A proline in one of the target's helices sits at the centre of this site, with small nonpolar side chains around it and glutamates to one side. The target is L-rhamnose mutarotase from Georgenia faecalis, and the binder is an antibody Fv.

Target: MAGELTAFMYVLEDGAGEEYDARHAQVWPEIVELMRGAGVEWYRLWRRDALVVGLMSSREPFRTTHDFLATHPVQVAWSGTMAHLFRETTDADGAPLVLREVFDLAHP

Starting design: VH: QVQLVQSGAEVKKPGSSVKVSCKAFGGTFNNRLISWVRQAPGQGLEWMGRIKPGRGITNYAQKFQGRVTLIADKSTNTAYMELSSLRSEDTAVYYCAGWGVTKDGEVVEIWGQGTMVTVSS VL: DIQMTQSPSSLSASVGDRVTITCRASQGVSSFVAWYQQKPEKAPKSLIYAASNLFSGVPSRFSGSGSGTDFTLTISSLQPEDFATYYCQQYNVVPDTFGGGTKVEIK

Folding the sequences together gives this model.
């Protein structure tokens, strides 16, 4: 059971992967609290070299959830601590690159 | 070290508009959230709204919806607050504040010095 | 809008006193409360974010606590420079809202 499932991606600077992993081993408790309060039900990130892929399930549409988080002071501060790690992660305004779903076994 | 410098004091007539600027020095608005807060003489703080530079996503207090416009221009490191249809009760000091982090990952909030706007006939 | 009820509205205290200021939110705001200090004719100074985290450079005699609806700012040993007005702010639900302020005066 999940709300709207969204896949997204971004690209790290060359050599940034180990720092990226280390920071995500110590995600701020306030970020976890914020994400749960924003209706994020499930959230996982995977990395291969500079490529990061994420999946998020949320009660509200992705854009609604993202826009709320993007203007929250705690989220802005957290994202700022990692800004130097990203090469091209976002559209022109800093949103992650959303992936188009091309197949769903449950609805072939 | 980032500083926010606001435009100078203004005297306005009722019904006019004011546009207060807030310019960042010693850094950029990158990864910051810019808030606007006002304070009438002898009163407490009143939140007006905030803007995330880039897409310009804004949140406004309902009290000011339709009268306030926030703008952030990353190319000039300047944020603006425009308030229209001024009334005498809009007489206040207007502050900008920037949320963000330092290079060392420390959470900071930098305040501008304030801009006095006086609305009188 | 969430109302932030700040208590007391003013207090008198002596240097060295322990001072406690409270804010109650009209509905839950998680831990997303900030505290500010303001002296006359000056911009506010940010003290605490997320209920309990001190901003860099804020003296350790300041502390914050709370979650949900009840929040507290404590000054463990009041210093001469701490006579000011203090505000809480919730920033969990737009619009952000401030408490009415607490003026801390010399006794």
């Amino acid at each position: 059971m999940a709300g709207e499932l969204t896949a997204f991606m971004y690209v790290l600077e060359d050599g940034a992967g180990e720092e990226y992993d280390a920071r995500h081993a110590q995600v701020w408790p306030e970020i976890v609290e914020l994400m749960r309060g924003a209706g994020v039900e499930w959230y996982r990130l995977w990395r291969r070299d500079a490529l990061v892929v994420g999946l998020m399930s949320s009660r509200e549409p992705f854009r609604t959830t993202h826009d709320f988080l993007a203007t929250h002071p705690v989220q802005v501060a957290w994202s700022g601590t990692m800004a130097h790690l990203f090469r091209e992660t976002t559209d022109a305004d800093g949103a992650p690159l959303v992936l188009r779903e091309v197949f769903d076994l449950a609805h072939p | 070290q980032v500083q926010l410098v606001q435009s100078g004091a203004e005297v306005k007539k009722p019904g006019s508009s004011v546009k207060v600027s807030c310019k960042a020095f010693g850094g950029t608005f990158n990864n910051r959230l810019i808030s606007w807060v006002r304070q009438a003489p002898g009163q407490g703080l009143e939140w007006m709204g905030r803007i995330k530079p880039g897409r310009g996503i804004t949140n406004y207090a309902q009290k000011f919806q339709g009268r306030v416009t926030l703008i952030a221009d990353k190319s000039t490191n300047t944020a603006y607050m425009e308030l229209s249809s001024l009334r005498s009760e809009d007489t206040a000091v207007y502050y900008c504040a920037g949320w963000g982090v330092t290079k060392d990952g420390e959470v900071v909030e930098i305040w501008g010095q304030g801009t006095m706007v006086t609305v009188s006939s | 809008d969430i109302q932030m009820t700040q208590s007391p509205s003013s207090l008198s205290a002596s240097v060295g006193d322990r001072v406690t200021i409270t804010c109650r939110a009209s509905q839950g705001v998680s831990s997303f409360v900030a505290w500010y200090q303001q002296k006359p004719e000056k911009a506010p100074k940010s003290l605490i974010y997320a209920a309990s985290n001190l901003f860099s450079g804020v003296p350790s005699r300041f502390s914050g606590s709370g979650s949900g609806t009840d929040f507290t700012l404590t000054i463990s040993s009041l210093q001469p420079e701490d006579f000011a007005t203090y505000y809480c702010q919730q920033y969990n639900v737009v619009p952000d809202t401030f408490g009415g302020g607490t003026k801390v005066e010399i006794k």

Every structure and verdict here is a computer prediction, not a laboratory measurement. H: and L: mark the binder's heavy and light chains, each numbered sequentially, and unprefixed residues belong to the target. Each candidate is made from, and compared with, the template, meaning the best design so far.

## Candidate 1

Q: Is H:N31R + L:Y91F predicted to be better, worse or a tie?

A: Better, and it becomes the template. H:Arg31 rests on Ala83, which the asparagine only grazed. L:Phe91 keeps the tyrosine's contacts with His72, Pro73 and Val74 and adds a backbone hydrogen bond to His72, while H:Val107 leaves Trp28. Either substitution could account for the gain.

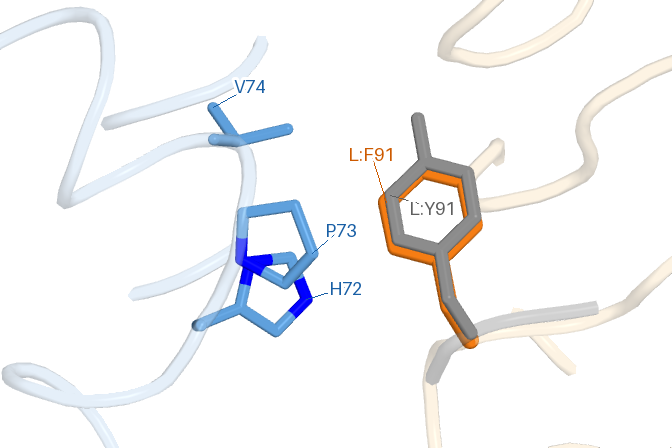
L:Y91F beside His72, Pro73 and Val74, with the old side chain gray, the new one orange and target residues blue. Here and below, any dashes link polar atoms that lie close in one sampled model; a bond that most other predictions lack is treated as absent in the text.

## Candidate 2

Q: Does H:L33T + L:F91R help or hurt predicted binding?

A: It hurts badly, and no reliable pose emerges. In the template, H:Leu33 lies against Thr71, Pro73 and Val76, and L:Phe91 also covers Pro73. A small polar residue and a charged one probably suit this nonpolar patch poorly.

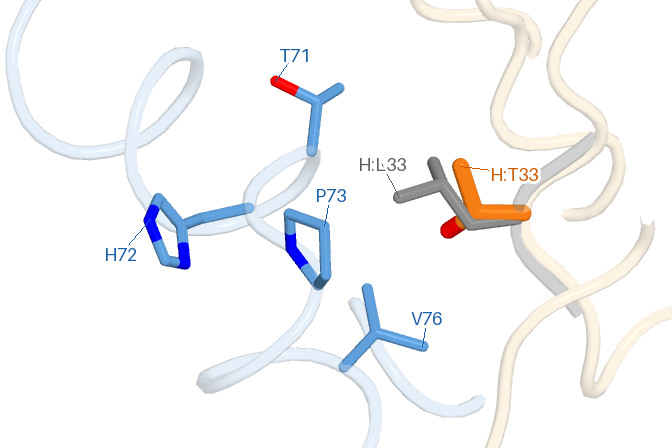
H:L33T laid onto the template's pose, near Thr71, Pro73 and Val76.

## Candidate 3

Q: True or false: H:L33V + H:R50K is predicted to bind about as well as the template?

A: False; it comes out worse. The shorter H:Val33 keeps Thr71 and Val76 but no longer reaches Pro73. H:Lys50 preserves the arginine's hydrogen bond to the Thr71 backbone, yet H:Asn59 loses its bond to Thr71 and H:Trp99 its bond to Pro73. These conservative swaps seem to loosen the centre.

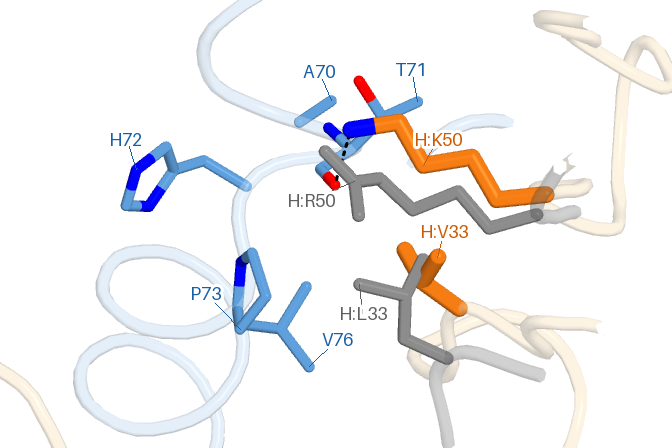
H:L33V + H:R50K near Thr71, Pro73 and Val76.

## Candidate 4

Q: Should I expect H:I57Y + H:N59Q + H:W99V + L:S31Y to boost binding?

A: No, expect a steep decline, with no trustworthy pose. The replaced residues held much of the site: H:Ile57 touched Asp67 and Thr71, while H:Asn59, H:Trp99 and L:Ser31 hydrogen-bonded to Thr71, Pro73 and Glu33 respectively. No single cause can be picked out.

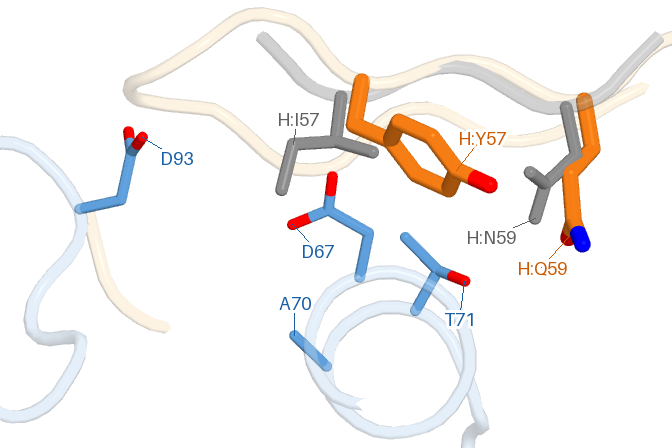
H:I57Y + H:N59Q near Asp67, Ala70 and Thr71.

## Candidate 5

Q: Better, worse or a tie: what is the prediction for H:I57L + L:N53K?

A: A tie, so the template stays. H:Leu57 meets Asp67 and Thr71 just as isoleucine did. L:Lys53 turns a hydrogen bond with Glu30 into a salt bridge, without evident net benefit.

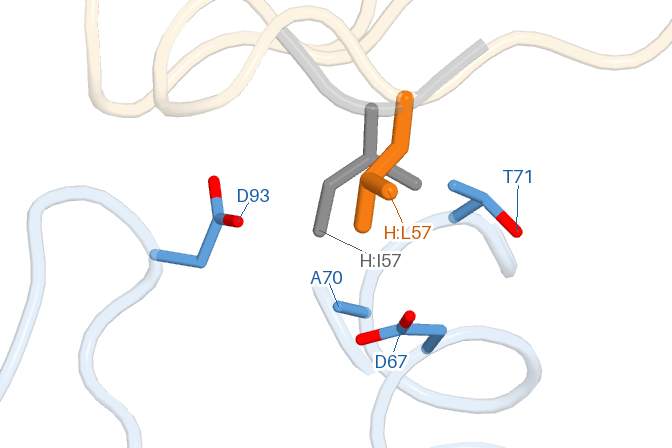
H:I57L near Asp67 and Thr71.

## Candidate 6

Q: Is H:I57L + H:G105L expected to help or hurt?

A: It helps, and both substitutions carry forward. H:Leu57 again keeps the isoleucine's contacts. In the third heavy-chain loop, H:Leu105 settles against Thr81, which glycine hardly reached. That added packing is the likelier source of the gain, though it is not tested alone.

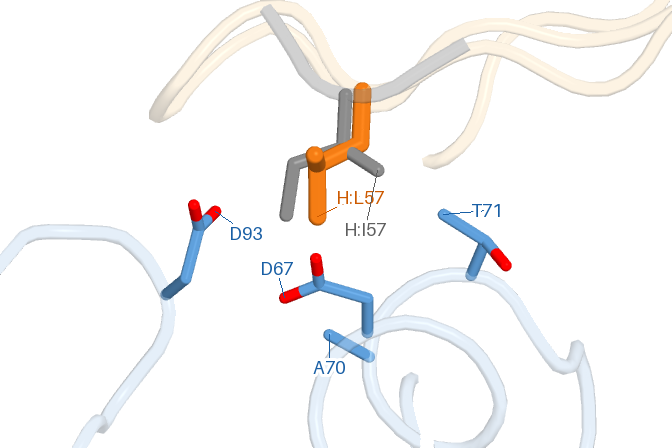
H:I57L beside Asp67, Ala70 and Thr71.

## Candidate 7

Q: H:L57V + L:S30K and the template have similar predicted binding. True or false?

A: False; the candidate is worse. H:Val57 still touches Asp67 and Thr71, and L:Lys30 touches Glu33 as serine did, forming no salt bridge. H:Arg55 now presses against the like-charged Arg63, but the contacts offer no firm explanation.

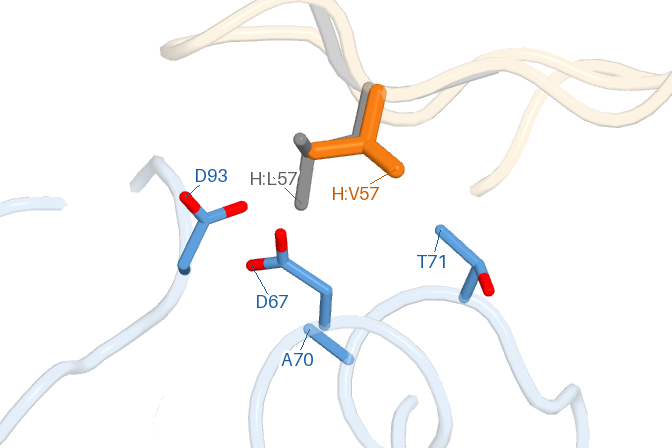
H:L57V near Asp67 and Thr71.

## Candidate 8

Q: Should I expect stronger binding from H:K52N + H:W99L + L:S30G + L:N53K?

A: Yes, a boost is predicted, and this becomes the template. H:Asn52 trades the lysine's Val76 contact and Asp93 salt bridge for a hydrogen bond to the Ala70 backbone. H:Leu99 stays on Pro73 and Val76, giving up Ala77 and the tryptophan's hydrogen bond. L:Gly30 eases away from Glu33, while L:Lys53 pairs with Glu30 and leans on Trp28.

Nearby, H:Arg32 gains Val76 and Gly80, H:Arg50 gains Pro73, H:Arg31 leaves Ala83, and H:Arg55 escapes Arg63. Smaller side chains may let the loops seat better, but the credit belongs to the set.

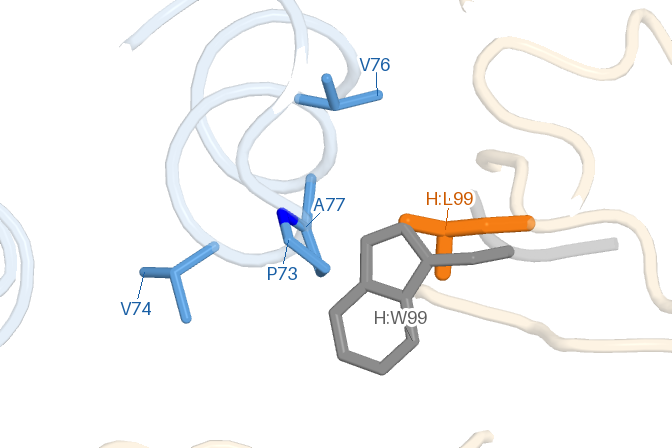
H:W99L near Pro73, Val76 and Ala77.

## Candidate 9

Q: Does H:K103D + L:N92S rate as better, worse or a tie?

A: A predicted tie, and neither is kept. H:Lys103 and its replacement make no lasting target contact, which probably makes the charge reversal harmless. L:Ser92 merely brushes Phe68, where asparagine had no stable partner.

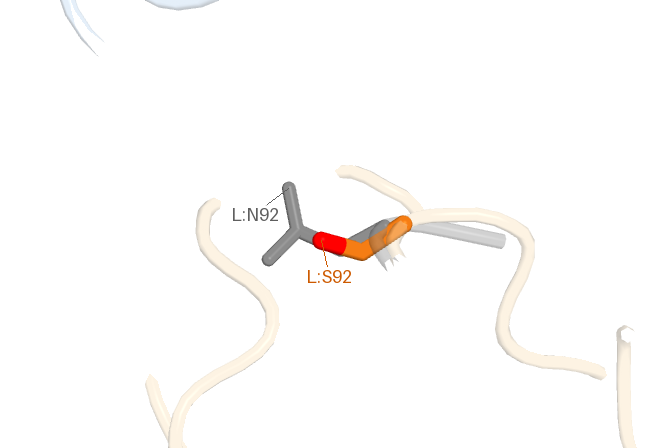
L:N92S, with no target residue close enough to draw.

## Candidate 10

Q: Does H:L33F + H:R50A + H:L99F + L:F32W help or hurt in the prediction?

A: It hurts. H:Phe33 keeps the leucine's partners, H:Phe99 exchanges Val76 for Val74 and Ala77, and L:Trp32 adds Glu30 to the phenylalanine's contacts. However, H:Ala50 loses the arginine's hold on Thr71 and Pro73, and H:Arg32 and H:Leu105 lose their packing. Extra aromatic surface apparently does not repay those losses.

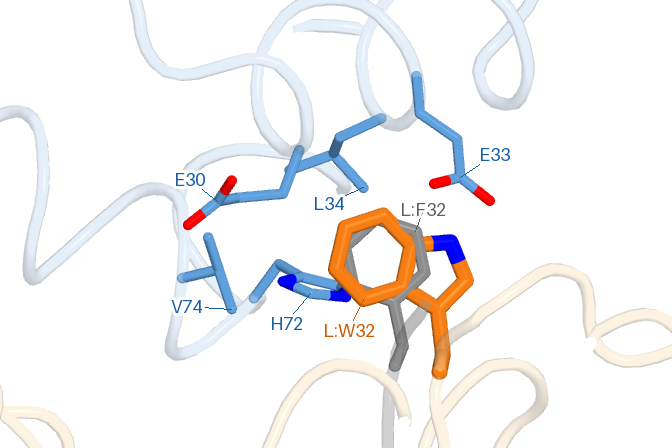
L:F32W among Glu30, Glu33, Leu34, His72 and Val74.

## Candidate 11

Q: True or false: H:R55H + H:L57I + L:S31R + L:Y49F is expected to match the template?

A: False; predicted binding is weaker. H:His55 touches His66 and Asp93 but forfeits the arginine's hydrogen bond to the Gly94 backbone. H:Ile57 keeps the same partners, and framework residue L:Phe49 closes on Trp28. L:Arg31 replaces the serine's side-chain hydrogen bond with salt bridges to Glu30 and Glu33, while H:Arg32 leaves Val76 and Gly80. New charge pairs do not guarantee a gain.

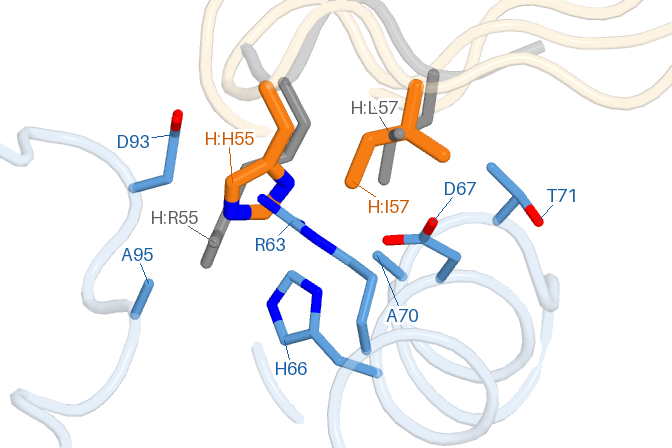
H:R55H + H:L57I near His66, Asp67, Thr71 and Asp93.

## Candidate 12

Q: Should I expect a binding boost from H:T28N + H:K103D?

A: No, expect little change; the template stands. Neither position holds the target before or after. Elsewhere H:Arg32 lets go while H:Arg31 and H:Val101 pick up Ala83 and Ala77, with no net effect apparent.

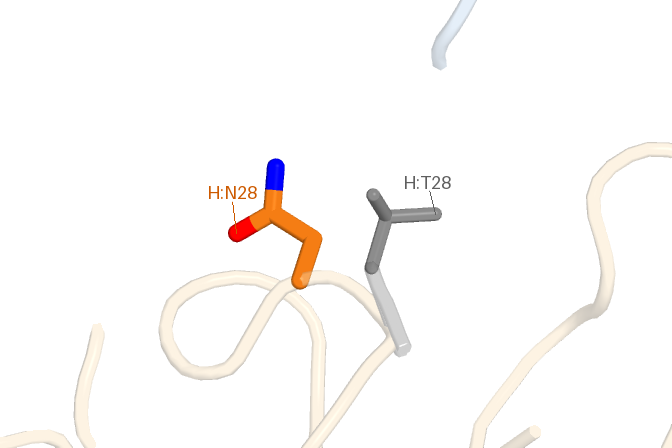
H:T28N, with the old binder laid onto the new pose and no target residue close enough to draw.

## Candidate 13

Q: Is the forecast for H:N52Y + H:L57Q + L:S31D + L:F91S better, worse or a tie?

A: Far worse. L:Asp31 puts a negative charge beside Glu30 and Glu33. L:Ser91 hydrogen-bonds to His72 but abandons Pro73 and Val74. H:Tyr52 swaps the Ala70 bond for contact with Val76, and H:Gln57 only skims Asp67 and Thr71. Repulsion and lost packing plausibly add up.

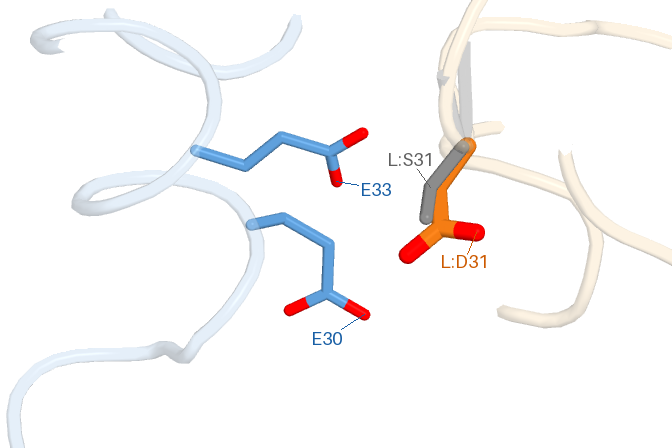
L:S31D beside Glu30 and Glu33.

## Candidate 14

Q: Would H:L33V + H:L57F + H:L105M + H:V107I help or hurt modelled binding?

A: It hurts greatly. H:Val33 retains only Val76, losing Thr71 and Pro73. H:Phe57 adds Ala70, H:Met105 shifts from His84 to Thr81, H:Ile107 stays on Ala77, and L:Lys53 slips off Trp28. Valine's short reach is a suspect, as in candidate 3, though never isolated.

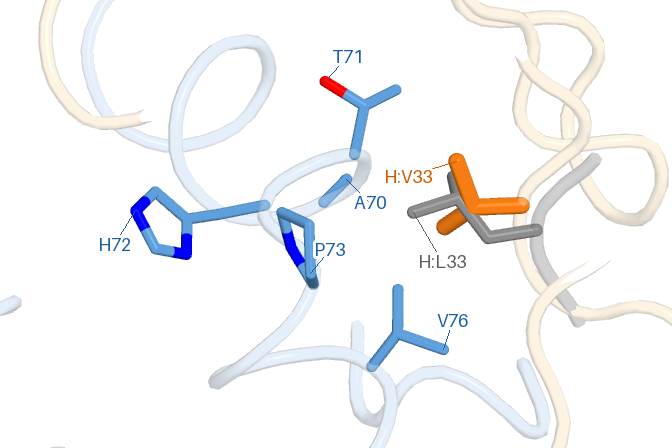
H:L33V near Thr71, Pro73 and Val76.

## Candidate 15

Q: H:N59Y + H:V101K leaves predicted binding about equal. True or false?

A: False; it is much worse. H:Tyr59 touches Thr71 without the asparagine's hydrogen bond. H:Lys101 keeps Gly80 but loses Thr81, bringing a charge to an uncharged stretch of helix. Either could be costly.

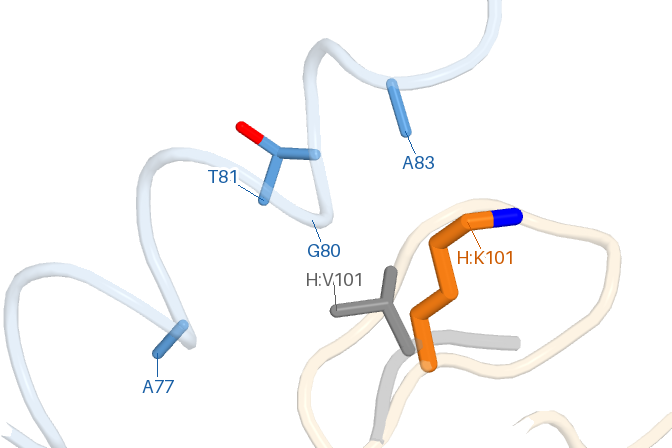
H:V101K near Gly80 and Thr81.

## Candidate 16

Q: Should I expect L:K53R + L:F91Y to improve binding?

A: No, the prediction is about level, and the template stays. L:Arg53 preserves the Glu30 salt bridge and Trp28 contact, and L:Tyr91 reproduces the phenylalanine's contacts. The positive charge and the ring seem to matter more than which residue supplies them.

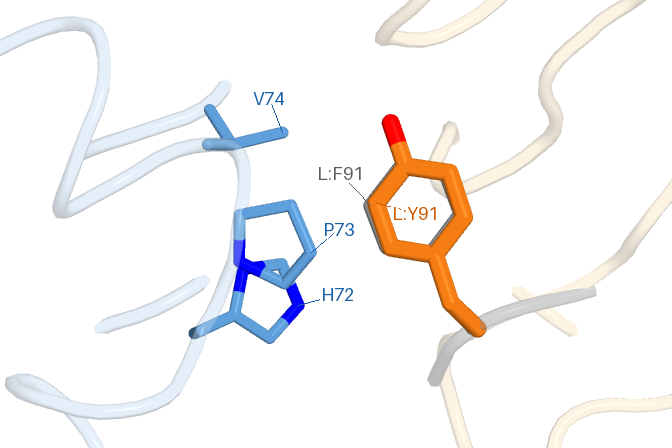
L:F91Y beside His72, Pro73 and Val74.

## What the target wants

The best design is candidate 8, carrying H:N31R + H:K52N + H:I57L + H:W99L + H:G105L + L:S30G + L:N53K + L:Y91F. Its modelled interface is confident, and it is predicted to bind far better than the start.

Final design: VH: QVQLVQSGAEVKKPGSSVKVSCKAFGGTFNRRLISWVRQAPGQGLEWMGRINPGRGLTNYAQKFQGRVTLIADKSTNTAYMELSSLRSEDTAVYYCAGLGVTKDLEVVEIWGQGTMVTVSS VL: DIQMTQSPSSLSASVGDRVTITCRASQGVGSFVAWYQQKPEKAPKSLIYAASKLFSGVPSRFSGSGSGTDFTLTISSLQPEDFATYYCQQFNVVPDTFGGGTKVEIK

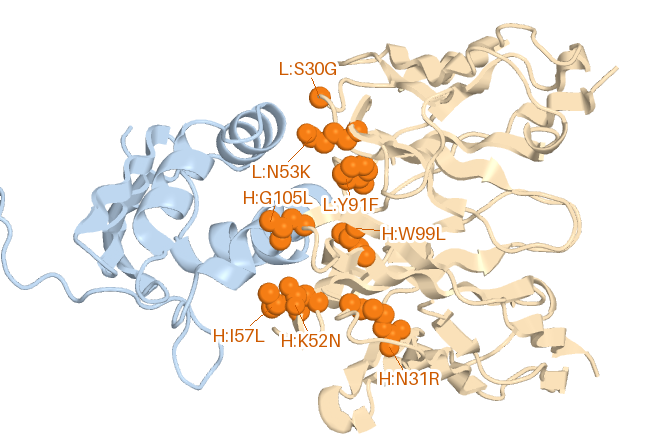
The final complex, with the target pale blue, the binder pale orange and side chains that differ from the start as orange spheres.

The predictions favor nonpolar cover over Pro73, Val74 and Val76, from H:Leu33, H:Leu99, L:Phe32 and an aromatic ring at L:91. Around Ala70 and Thr71 they favor hydrogen bonds from H:Arg50, H:Asn52 and H:Asn59, with leucine or isoleucine at H:57 and H:Arg55 reaching Gly94. Aliphatic H:Val101, H:Leu105 and H:Val107 follow the helix from Ala77 to His84. The acidic edge suits L:Ser31 at Glu33 and lysine or arginine at L:53 beside Glu30.

Most substitutions come in groups, so the warnings are inferences. The predictions disfavor shortening H:Leu33, removing the ring at L:91, replacing H:Arg50 or H:Asn59, putting a charge at H:101, and placing an acid next to the glutamates.